Engineer: The target is a bacterial YegP family protein: MSAYFKLFKASNGQYFFTLHSSGNHETVLNASETYHTKQGAQNGIDSVKSNAPAASNYTKQTDASGQYRFRLQAQNNKAIGVSEAYTTAQNRDNGITWVMNNAPGATTVDHT
The starting antibody Fv, numbered sequentially along each chain, is: VH: QVQLVQSGAEVKKPGSSVKVSCKASGYTLYLDVINWVRQAPGQGLEWMGRVFLLLGVTDYAEKFKKRVTITADKSTSTAYMELSSLRSEDTAVYYCARAKGLNRGLDYWGQGTLVTVSS VL: EIVLTQSPDFQSVTPKEKVTITCSANSAVENFYWYQQKPDQSPKLWVHGTSKRYSGVPSRFSGSGSGTDFTLTINSLEAEDAATYYCHHVEDFSSTFGGGTKVEIK

A model of the two together, with the target as the first chain:
């Protein structure tokens, strides 16, 4: 039921985050960029939490291979999170709903 | 369907380097993670490393860390693996394989590239 | 480094009999997978998320386990199931495979 973010320090010294379902630990959303500082990545997490509840902040994509994705945008229309690929549009749409409902209350696990 | 097409077989001398390419055909480059896995003749699978294509972030197996370089070109949806200081023990089939994200399984595999290292 | 130890290395099994393959990790893993590989072919993702059959995988295959101990079961072996099976873990910055289990038809 619950959700959590993981916060990482990459091998190049930059930071990024992922959002997971606690039930199966699957990644639902990834940061759309890396951050120079840990605080920058934490600010990105906070932005996901604050923007997640509004359906208008999501855009949907379908690629040439028939895979479905979504992006979550901040108020300035900059993407802050990007989903993994889904094989159906319905599962992609279910993923959006899940993020809307679960990201705001998610905790952060620090893996840095 | 995602298709991964690898460069052709190579014969190399000890001490040289090899660079294998892996092109994702028919899809837009996004959050995929391209992994490199090798298999020596009659042996098991051995993970070498990966690149998270969107972010350009790489991870390497400790065994290969000093000799392998994994790169990606998002504009061409192509990943590369370069292995230097080749030895006869590096004779293997080298696979690229896609994961749809971090901590995911390898759901699409390239056809493999045979690299033969002989004096 | 997490080491995956598969057992057995090899099984020769009568058709319709049950096959059990085990994979043990030297420390707990969360992201666990099984692959099938036939001679001269690329591996195929067979079971993901420990227990979820990948698309097209027959229902006679099942995966189970958690923590350090995982099992792949074929409850009634068919001829086309003869292959080598690999376990695999993925953690944040590392990944390893088990040594493989070759299954043959007796």
């Amino acid at each position: 039921m619950s959700a959590y973010f993981k916060l990482f320090k990459a091998s190049n010294g930059q930071y990024f985050f992922t959002l997971h379902s606690s039930g199966n630990h699957e990644t639902v959303l990834n940061a759309s960029e890396t951050y120079h500082t840990k605080q920058g990545a934490q600010n990105g997490i906070d932005s996901v939490k604050s923007n997640a509840p509004a359906a208008s902040n999501y855009t949907k994509q379908t690629d040439a291979s028939g895979q479905y994705r979504f992006r979550l945008q901040a108020q300035n229309n900059k993407a802050i999170g990007v989903s993994e690929a889904y094989t159906t549009a319905q599962n992609r749409d279910n993923g959006i709903t899940w993020v809307m409902n679960n990201a705001p209350g998610a905790t952060t696990v620090d893996h840095t | 369907q995602v298709q991964l097409v690898q460069s052709g077989a190579e014969v190399k001398k000890p001490g040289s380097s090899v660079k294998v390419s892996c092109k994702a055909s028919g899809y837009t480059l996004y959050l995929d993670v391209i992994n490199w896995v090798r298999q020596a003749p009659g042996q098991g699978l051995e993970w070498m490393g990966r690149v998270f294509l969107l972010l350009g972030v790489t991870d390497y197996a400790e065994k290969f860390k000093k000799r392998v370089t994994i790169t990606a070109d998002k504009s061409t949806s192509t990943a590369y693996m370069e292995l230097s200081s080749l030895r006869s023990e590096d004779t293997a089939v080298y696979y690229c394989a896609r994961a749809k994200g971090l901590n995911r399984g390898l759901d699409y595999w390239g056809q493999g590239t045979l690299v033969t290292v002989s004096s | 480094e997490i080491v995956l130890t598969q057992s057995p290395d090899f099984q020769s099994v009568t058709p319709k009999e049950k096959v059990t393959i085990t994979c043990s990790a030297n420390s707990a893993v969360e992201n666990f997978y099984w692959y099938q590989q036939k001679p001269d072919q690329s591996p195929k993702l067979w079971v993901h998320g420990t227990s979820k059959r990948y698309s097209g995988v027959p229902s006679r295959f099942s995966g189970s386990g958690s923590g350090t101990d995982f099992t792949l079961t074929i409850n009634s072996l068919e001829a086309e199931d003869a292959a080598t099976y690999y376990c695999h873990h993925v953690e944040d910055f590392s990944s390893t495979f088990g040594g493989g289990t070759k299954v043959e038809i007796k």
All structures and binding changes here are computed predictions, not laboratory measurements.

What does the first candidate, L:Asp92Tyr in CDR-L3, do?

Analyst: Predicted binding is essentially unchanged, so the baseline stays. L:Asp92 forms a salt bridge with target Lys6, hydrogen-bonds to His111 and rests against Phe8 (unprefixed residues are the target's). Tyrosine gives up the polar bonds but lies against Phe8 and Phe16, which may compensate.

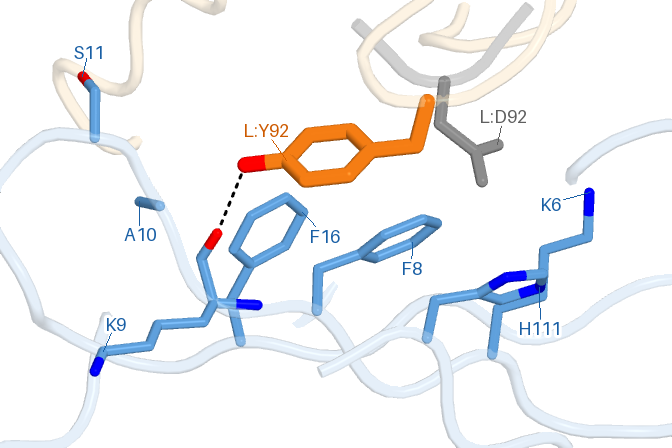
L:Asp92Tyr near Lys6, Phe8, Phe16 and His111, with the old side chain gray, the new one orange and target residues blue. The close-ups each come from a single predicted structure, whose polar contacts are dashed; the text counts only contacts that most of the models share.

Engineer: And L:Asp92His/L:Phe93His?

Analyst: The pair is predicted to weaken binding. L:His92 touches Phe8 and His111 but loses the salt bridge and hydrogen bond. Position 93 trades packing on Phe8 for a hydrogen bond to the Lys9 backbone. Either loss could be responsible.

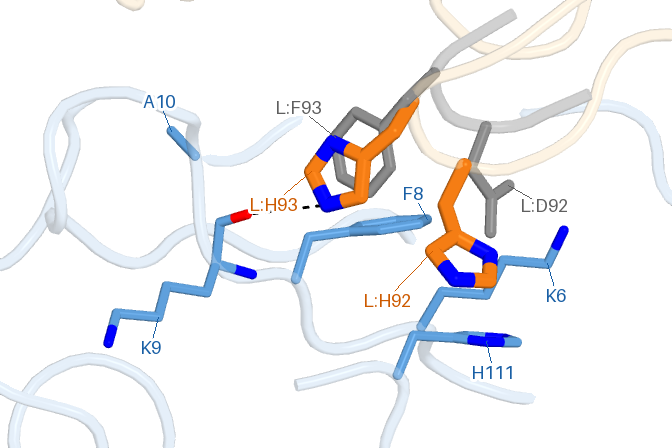
L:Asp92His/L:Phe93His with target Lys6, Phe8, Lys9 and His111.

Engineer: What about H:Arg104Pro in CDR-H3?

Analyst: It is predicted to weaken binding sharply, and no reliable complex emerges. The arginine pairs with Glu26 and Glu84 and hydrogen-bonds to the Thr27 backbone. Proline cannot donate a hydrogen bond and may also distort the loop.

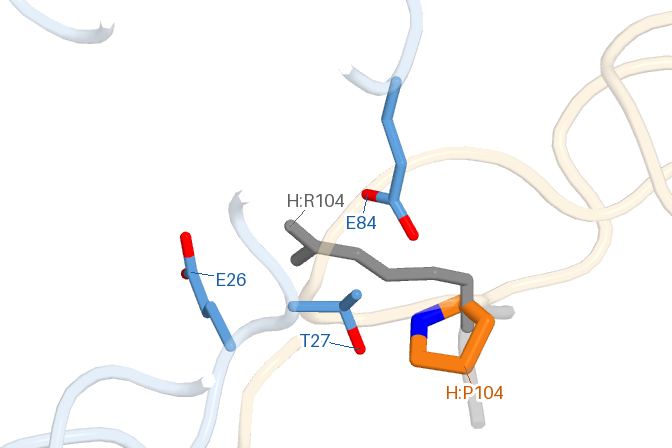
H:Arg104Pro overlaid on the baseline pose, near Glu26, Thr27 and Glu84.

Engineer: How does L:Asp92Lys fare?

Analyst: Predicted binding is much weaker, with the docking left uncertain. A positive charge replaces the partner of Lys6, so repulsion is plausible, especially as neutral tyrosine is tolerated.

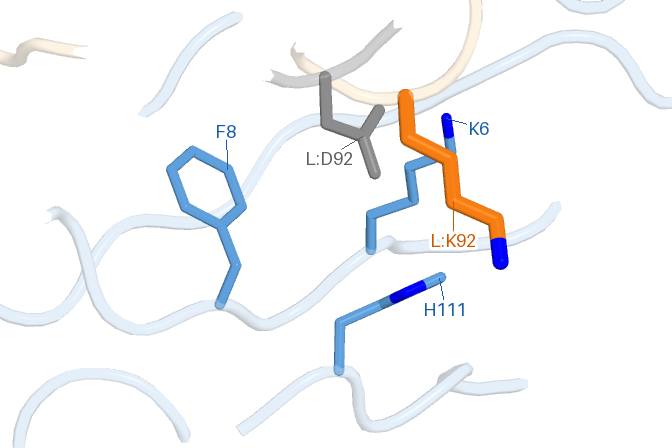
L:Asp92Lys beside Lys6, Phe8 and His111.

Engineer: What happens with H:Leu31Arg/H:Asp32Leu in CDR-H1?

Analyst: This is predicted to weaken binding greatly, with no trustworthy pose. In the baseline, H:Leu31 sits against Val82 and H:Asp32 pairs with Arg69. Removing an acid and adding a base probably suits the Arg69 and Arg71 patch poorly, though the mutations cannot be judged separately.

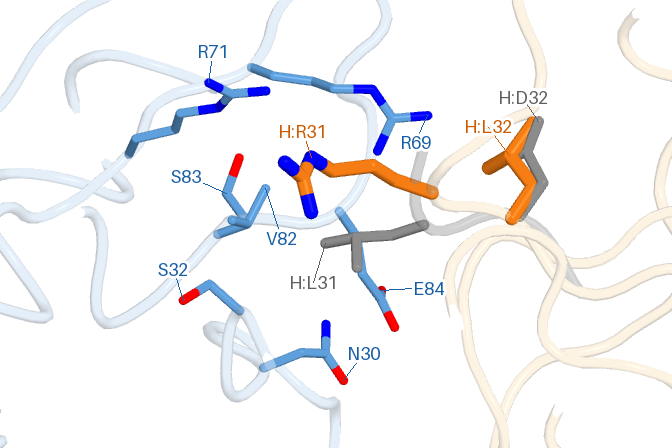
H:Leu31Arg/H:Asp32Leu placed on the baseline pose, near Arg69, Arg71 and Val82.

Engineer: And H:Tyr30Val/H:Lys100Phe, spanning CDR-H1 and CDR-H3?

Analyst: Together they are predicted to weaken binding severely, and the placement is unreliable. H:Tyr30 packs against and hydrogen-bonds to Arg71, while H:Lys100 only grazes Glu84 and Ala85. Valine lacks tyrosine's reach and hydroxyl, and phenylalanine removes a positive charge near an acid. Either might matter.

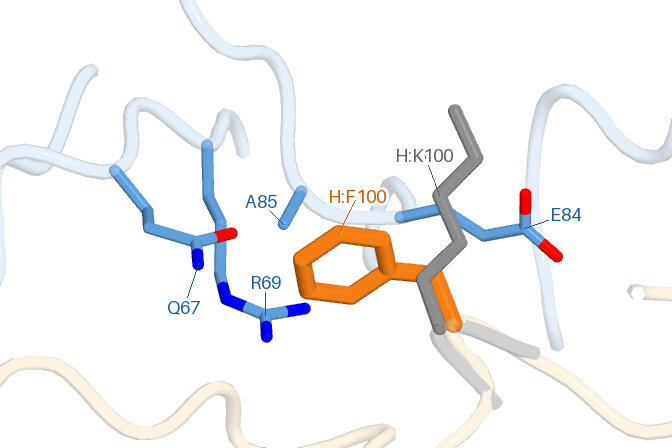
H:Lys100Phe superimposed on the baseline pose, near Glu84 and Ala85.

Engineer: What about H:Leu31Glu?

Analyst: It is predicted to strengthen binding and becomes the baseline. Glutamate keeps leucine's contact with Val82, packs against Arg69 and forms salt bridges with Arg69 and Arg71. That charge match apparently outweighs the lost hydrogen bonds from H:Gly26 to Ser65 and H:Tyr30 to Arg71.

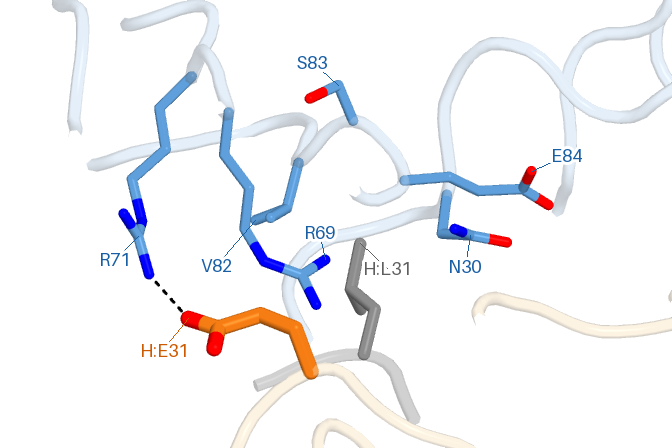
H:Leu31Glu with Arg69, Arg71 and Val82.

Engineer: How about H:Arg98Gln, at the base of CDR-H3?

Analyst: Binding is predicted to weaken. H:Arg98 lies near Arg69, so removing its charge might seem helpful. But glutamine makes no stable target contact, and H:Arg104 loses its salt bridge to Glu26 and its packing on Glu84. The arginine may help position the loop.

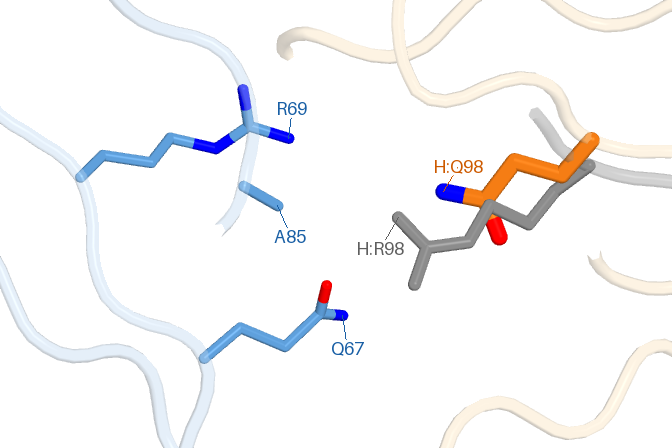
H:Arg98Gln near Gln67, Arg69 and Ala85.

Engineer: And H:Thr28Ser/H:Asn103Gly, in CDR-H1 and CDR-H3?

Analyst: This candidate is predicted to strengthen binding, and both mutations carry forward. Neither new residue contacts the target steadily, and the old asparagine only brushed Lys6, His20 and Thr27. Elsewhere, H:Lys100 gains a salt bridge with Glu84, H:Leu102 a backbone hydrogen bond to Thr27, and H:Val2 a contact with Gln67, while some packing is lost. Glycine may let the loop settle, but its effect is not isolated.

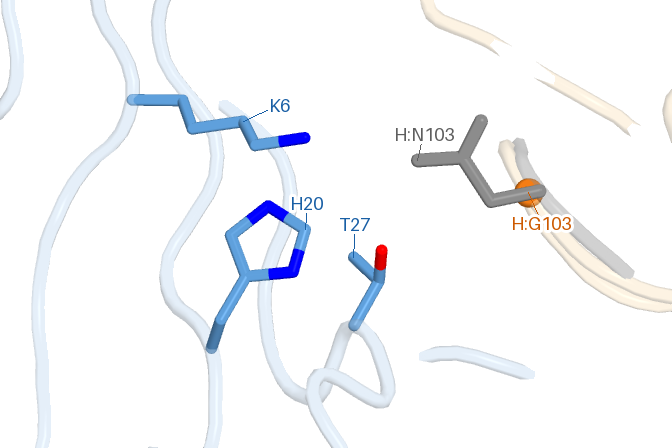
H:Asn103Gly near Lys6, His20 and Thr27.

Engineer: What does H:Leu55Tyr/L:Asp92Tyr do?

Analyst: It is predicted to weaken binding. In CDR-H2, tyrosine retains leucine's contacts with Phe16, Glu33 and Thr34 and hydrogen-bonds to the Ala31 backbone, but H:Phe52 loses Asn30 and H:Val57 loses Phe16. L:Tyr92 replaces the Lys6 salt bridge with a hydrogen bond. Since it was neutral alone, bulk at H:55 is suspect, although the baseline has since changed.

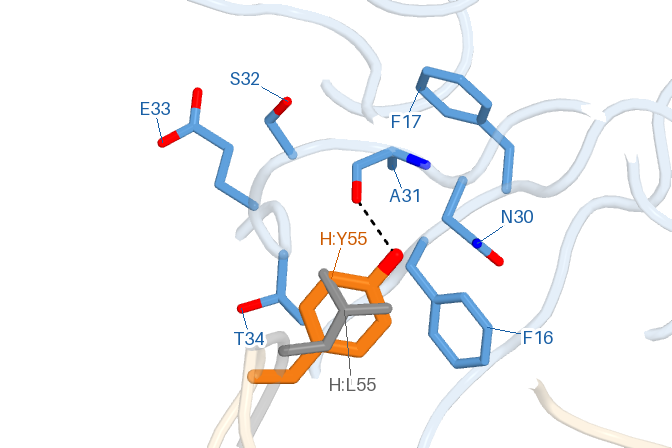
H:Leu55Tyr among Phe16, Ala31, Glu33 and Thr34.

Engineer: And H:Arg104His?

Analyst: It is predicted to strengthen binding greatly, making it the new baseline. Histidine gives up the salt bridges to Glu26 and Glu84, but keeps the Thr27 backbone hydrogen bond and packs against all of these residues. L:Asn31 now hydrogen-bonds to the His25 backbone, and L:Tyr33 to Glu26. The compact ring may let the light chain approach this target loop.

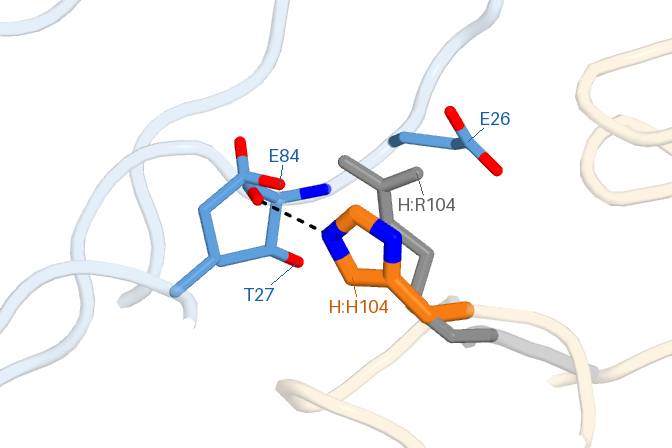
H:Arg104His with Glu26, Thr27 and Glu84.

Engineer: What about H:Gly103Asn/H:His104Asn?

Analyst: Predicted binding falls steeply. H:Asn103 touches His20, and H:Asn104 keeps its Glu26 contact and Thr27 hydrogen bond but no longer packs against Thr27 or Glu84. H:Lys100 and H:Leu102 lose their backbone bonds to Ala85 and Thr27. Losing the ring, the glycine or both may unseat the loop.

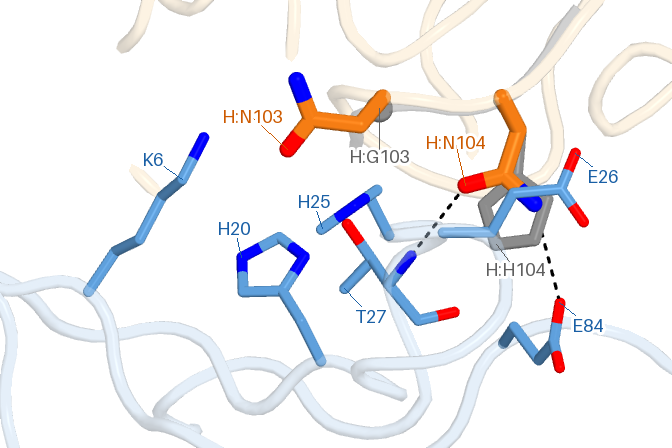
H:Gly103Asn/H:His104Asn near His20, Glu26, Thr27 and Glu84.

Engineer: How does H:Gly26Asp in CDR-H1 fare?

Analyst: Predicted binding hardly moves, so glycine stays. It skims Ala64, and aspartate merely skims Ala64 and Ser65, finding no charged partner.

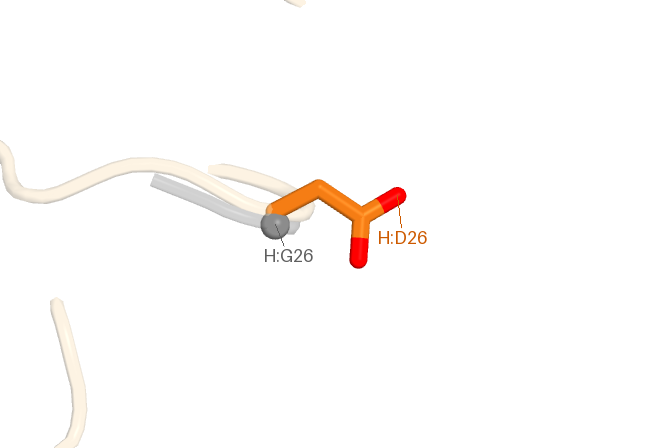
H:Gly26Asp, with no target residue close enough to draw.

Engineer: And H:Leu55Phe/H:Arg98Gly?

Analyst: These are predicted to weaken binding drastically, leaving no dependable pose. Phenylalanine adds bulk where leucine meets Phe16, Glu33 and Thr34, and glycine removes the arginine that now hydrogen-bonds to Gln67. Both echo earlier setbacks, but their shares are unknown.

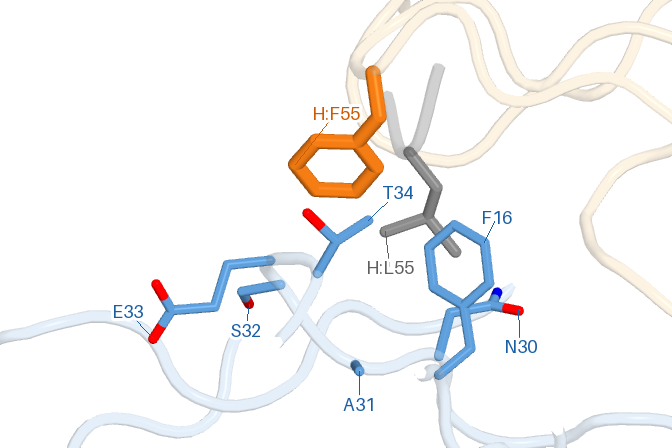
H:Leu55Phe near Phe16, Glu33 and Thr34.

Engineer: What about L:Tyr33His/L:Asp92Asn, in CDR-L1 and CDR-L3?

Analyst: The combination is predicted to weaken binding. L:His33 touches Glu26 without tyrosine's hydrogen bond, although the L:Gly49 backbone gains one. L:Asn92 keeps the Phe8 and His111 contacts but loses the Lys6 salt bridge. Either polar loss could contribute.

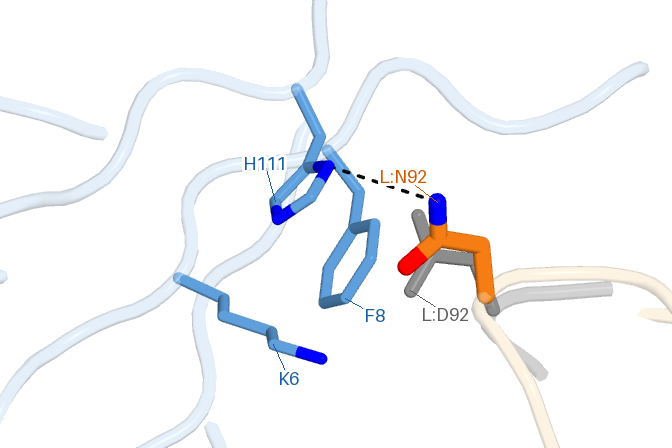
L:Asp92Asn beside Lys6, Phe8 and His111.

Engineer: And H:Asp32Asn?

Analyst: Binding is predicted to stay about level, and aspartate remains. The Arg69 salt bridge becomes a hydrogen bond, which may suffice because H:Glu31 supplies a negative charge next door.

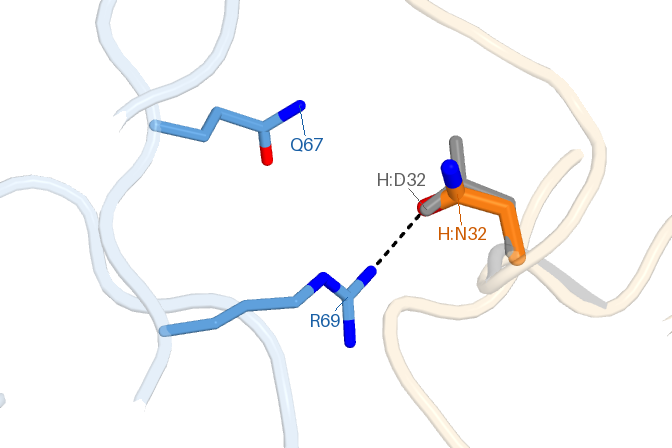
H:Asp32Asn near Gln67 and Arg69.

Engineer: What does H:Leu102Met in CDR-H3 do?

Analyst: It makes no real difference to predicted binding, so leucine stays. Both hydrophobic side chains lie against Phe16 and Thr18, and the backbone bond to Thr27 persists.

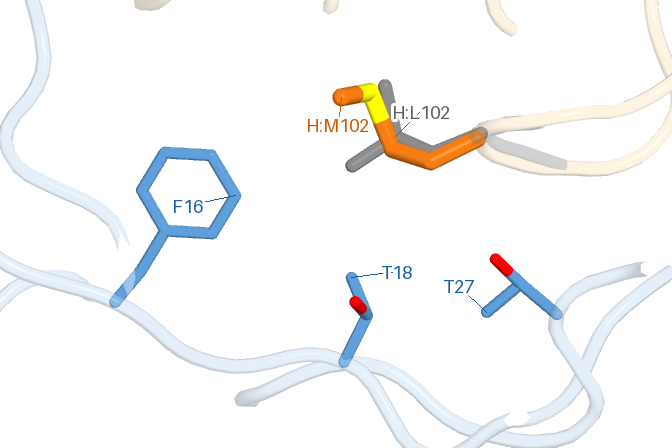
H:Leu102Met with Phe16, Thr18 and Thr27.

Engineer: And H:Tyr27Leu in CDR-H1?

Analyst: It is predicted to weaken binding. Tyrosine rests on Ser65, whereas leucine only grazes Gln67, and H:Gln1 loses its backbone hydrogen bond to Ser65. The larger ring seems to steady this edge.

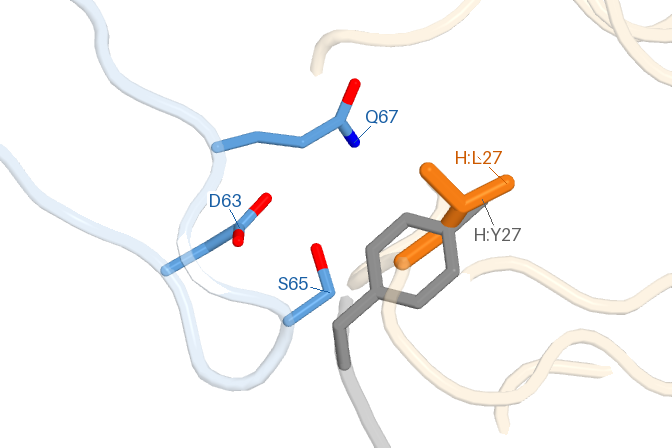
H:Tyr27Leu near Asp63, Ser65 and Gln67.

Engineer: Which design comes out best overall?

Analyst: The one carrying H:Thr28Ser/H:Leu31Glu/H:Asn103Gly/H:Arg104His, with a confidently modelled interface and far stronger predicted binding than the start: VH: QVQLVQSGAEVKKPGSSVKVSCKASGYSLYEDVINWVRQAPGQGLEWMGRVFLLLGVTDYAEKFKKRVTITADKSTSTAYMELSSLRSEDTAVYYCARAKGLGHGLDYWGQGTLVTVSS VL: EIVLTQSPDFQSVTPKEKVTITCSANSAVENFYWYQQKPDQSPKLWVHGTSKRYSGVPSRFSGSGSGTDFTLTINSLEAEDAATYYCHHVEDFSSTFGGGTKVEIK

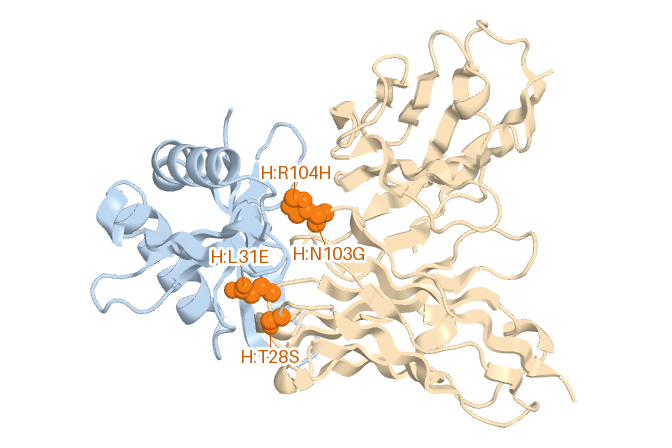
The final complex, with the target pale blue, the binder pale orange and side chains differing from the start as orange spheres.

Engineer: So what does this target want from a binder?

Analyst: The predictions favor an acid at H:31 facing Arg69 and Arg71, with aspartate or asparagine at H:32. Around His25, Glu26, Thr27 and Glu84, they favor histidine at H:104 over arginine, suggesting that fit matters more than charge there. It is best accompanied by H:Gly103, H:Lys100 and light-chain hydrogen bonders such as L:Asn31 and L:Tyr33.

The surface around Phe8 and Phe16 suits hydrophobic residues: leucine at H:55, leucine or methionine at H:102, and phenylalanine at L:93. Aspartate at L:92 complements Lys6, though tyrosine is tolerated in the starting design. H:Tyr27 and H:Arg98 are worth keeping near Ser65 and Gln67.

The predictions argue against lysine at L:92 and proline at H:104. Less certainly, because they appear only in combinations, they disfavor aromatics at H:55, arginine at H:31, and replacing H:Tyr30 or H:Lys100.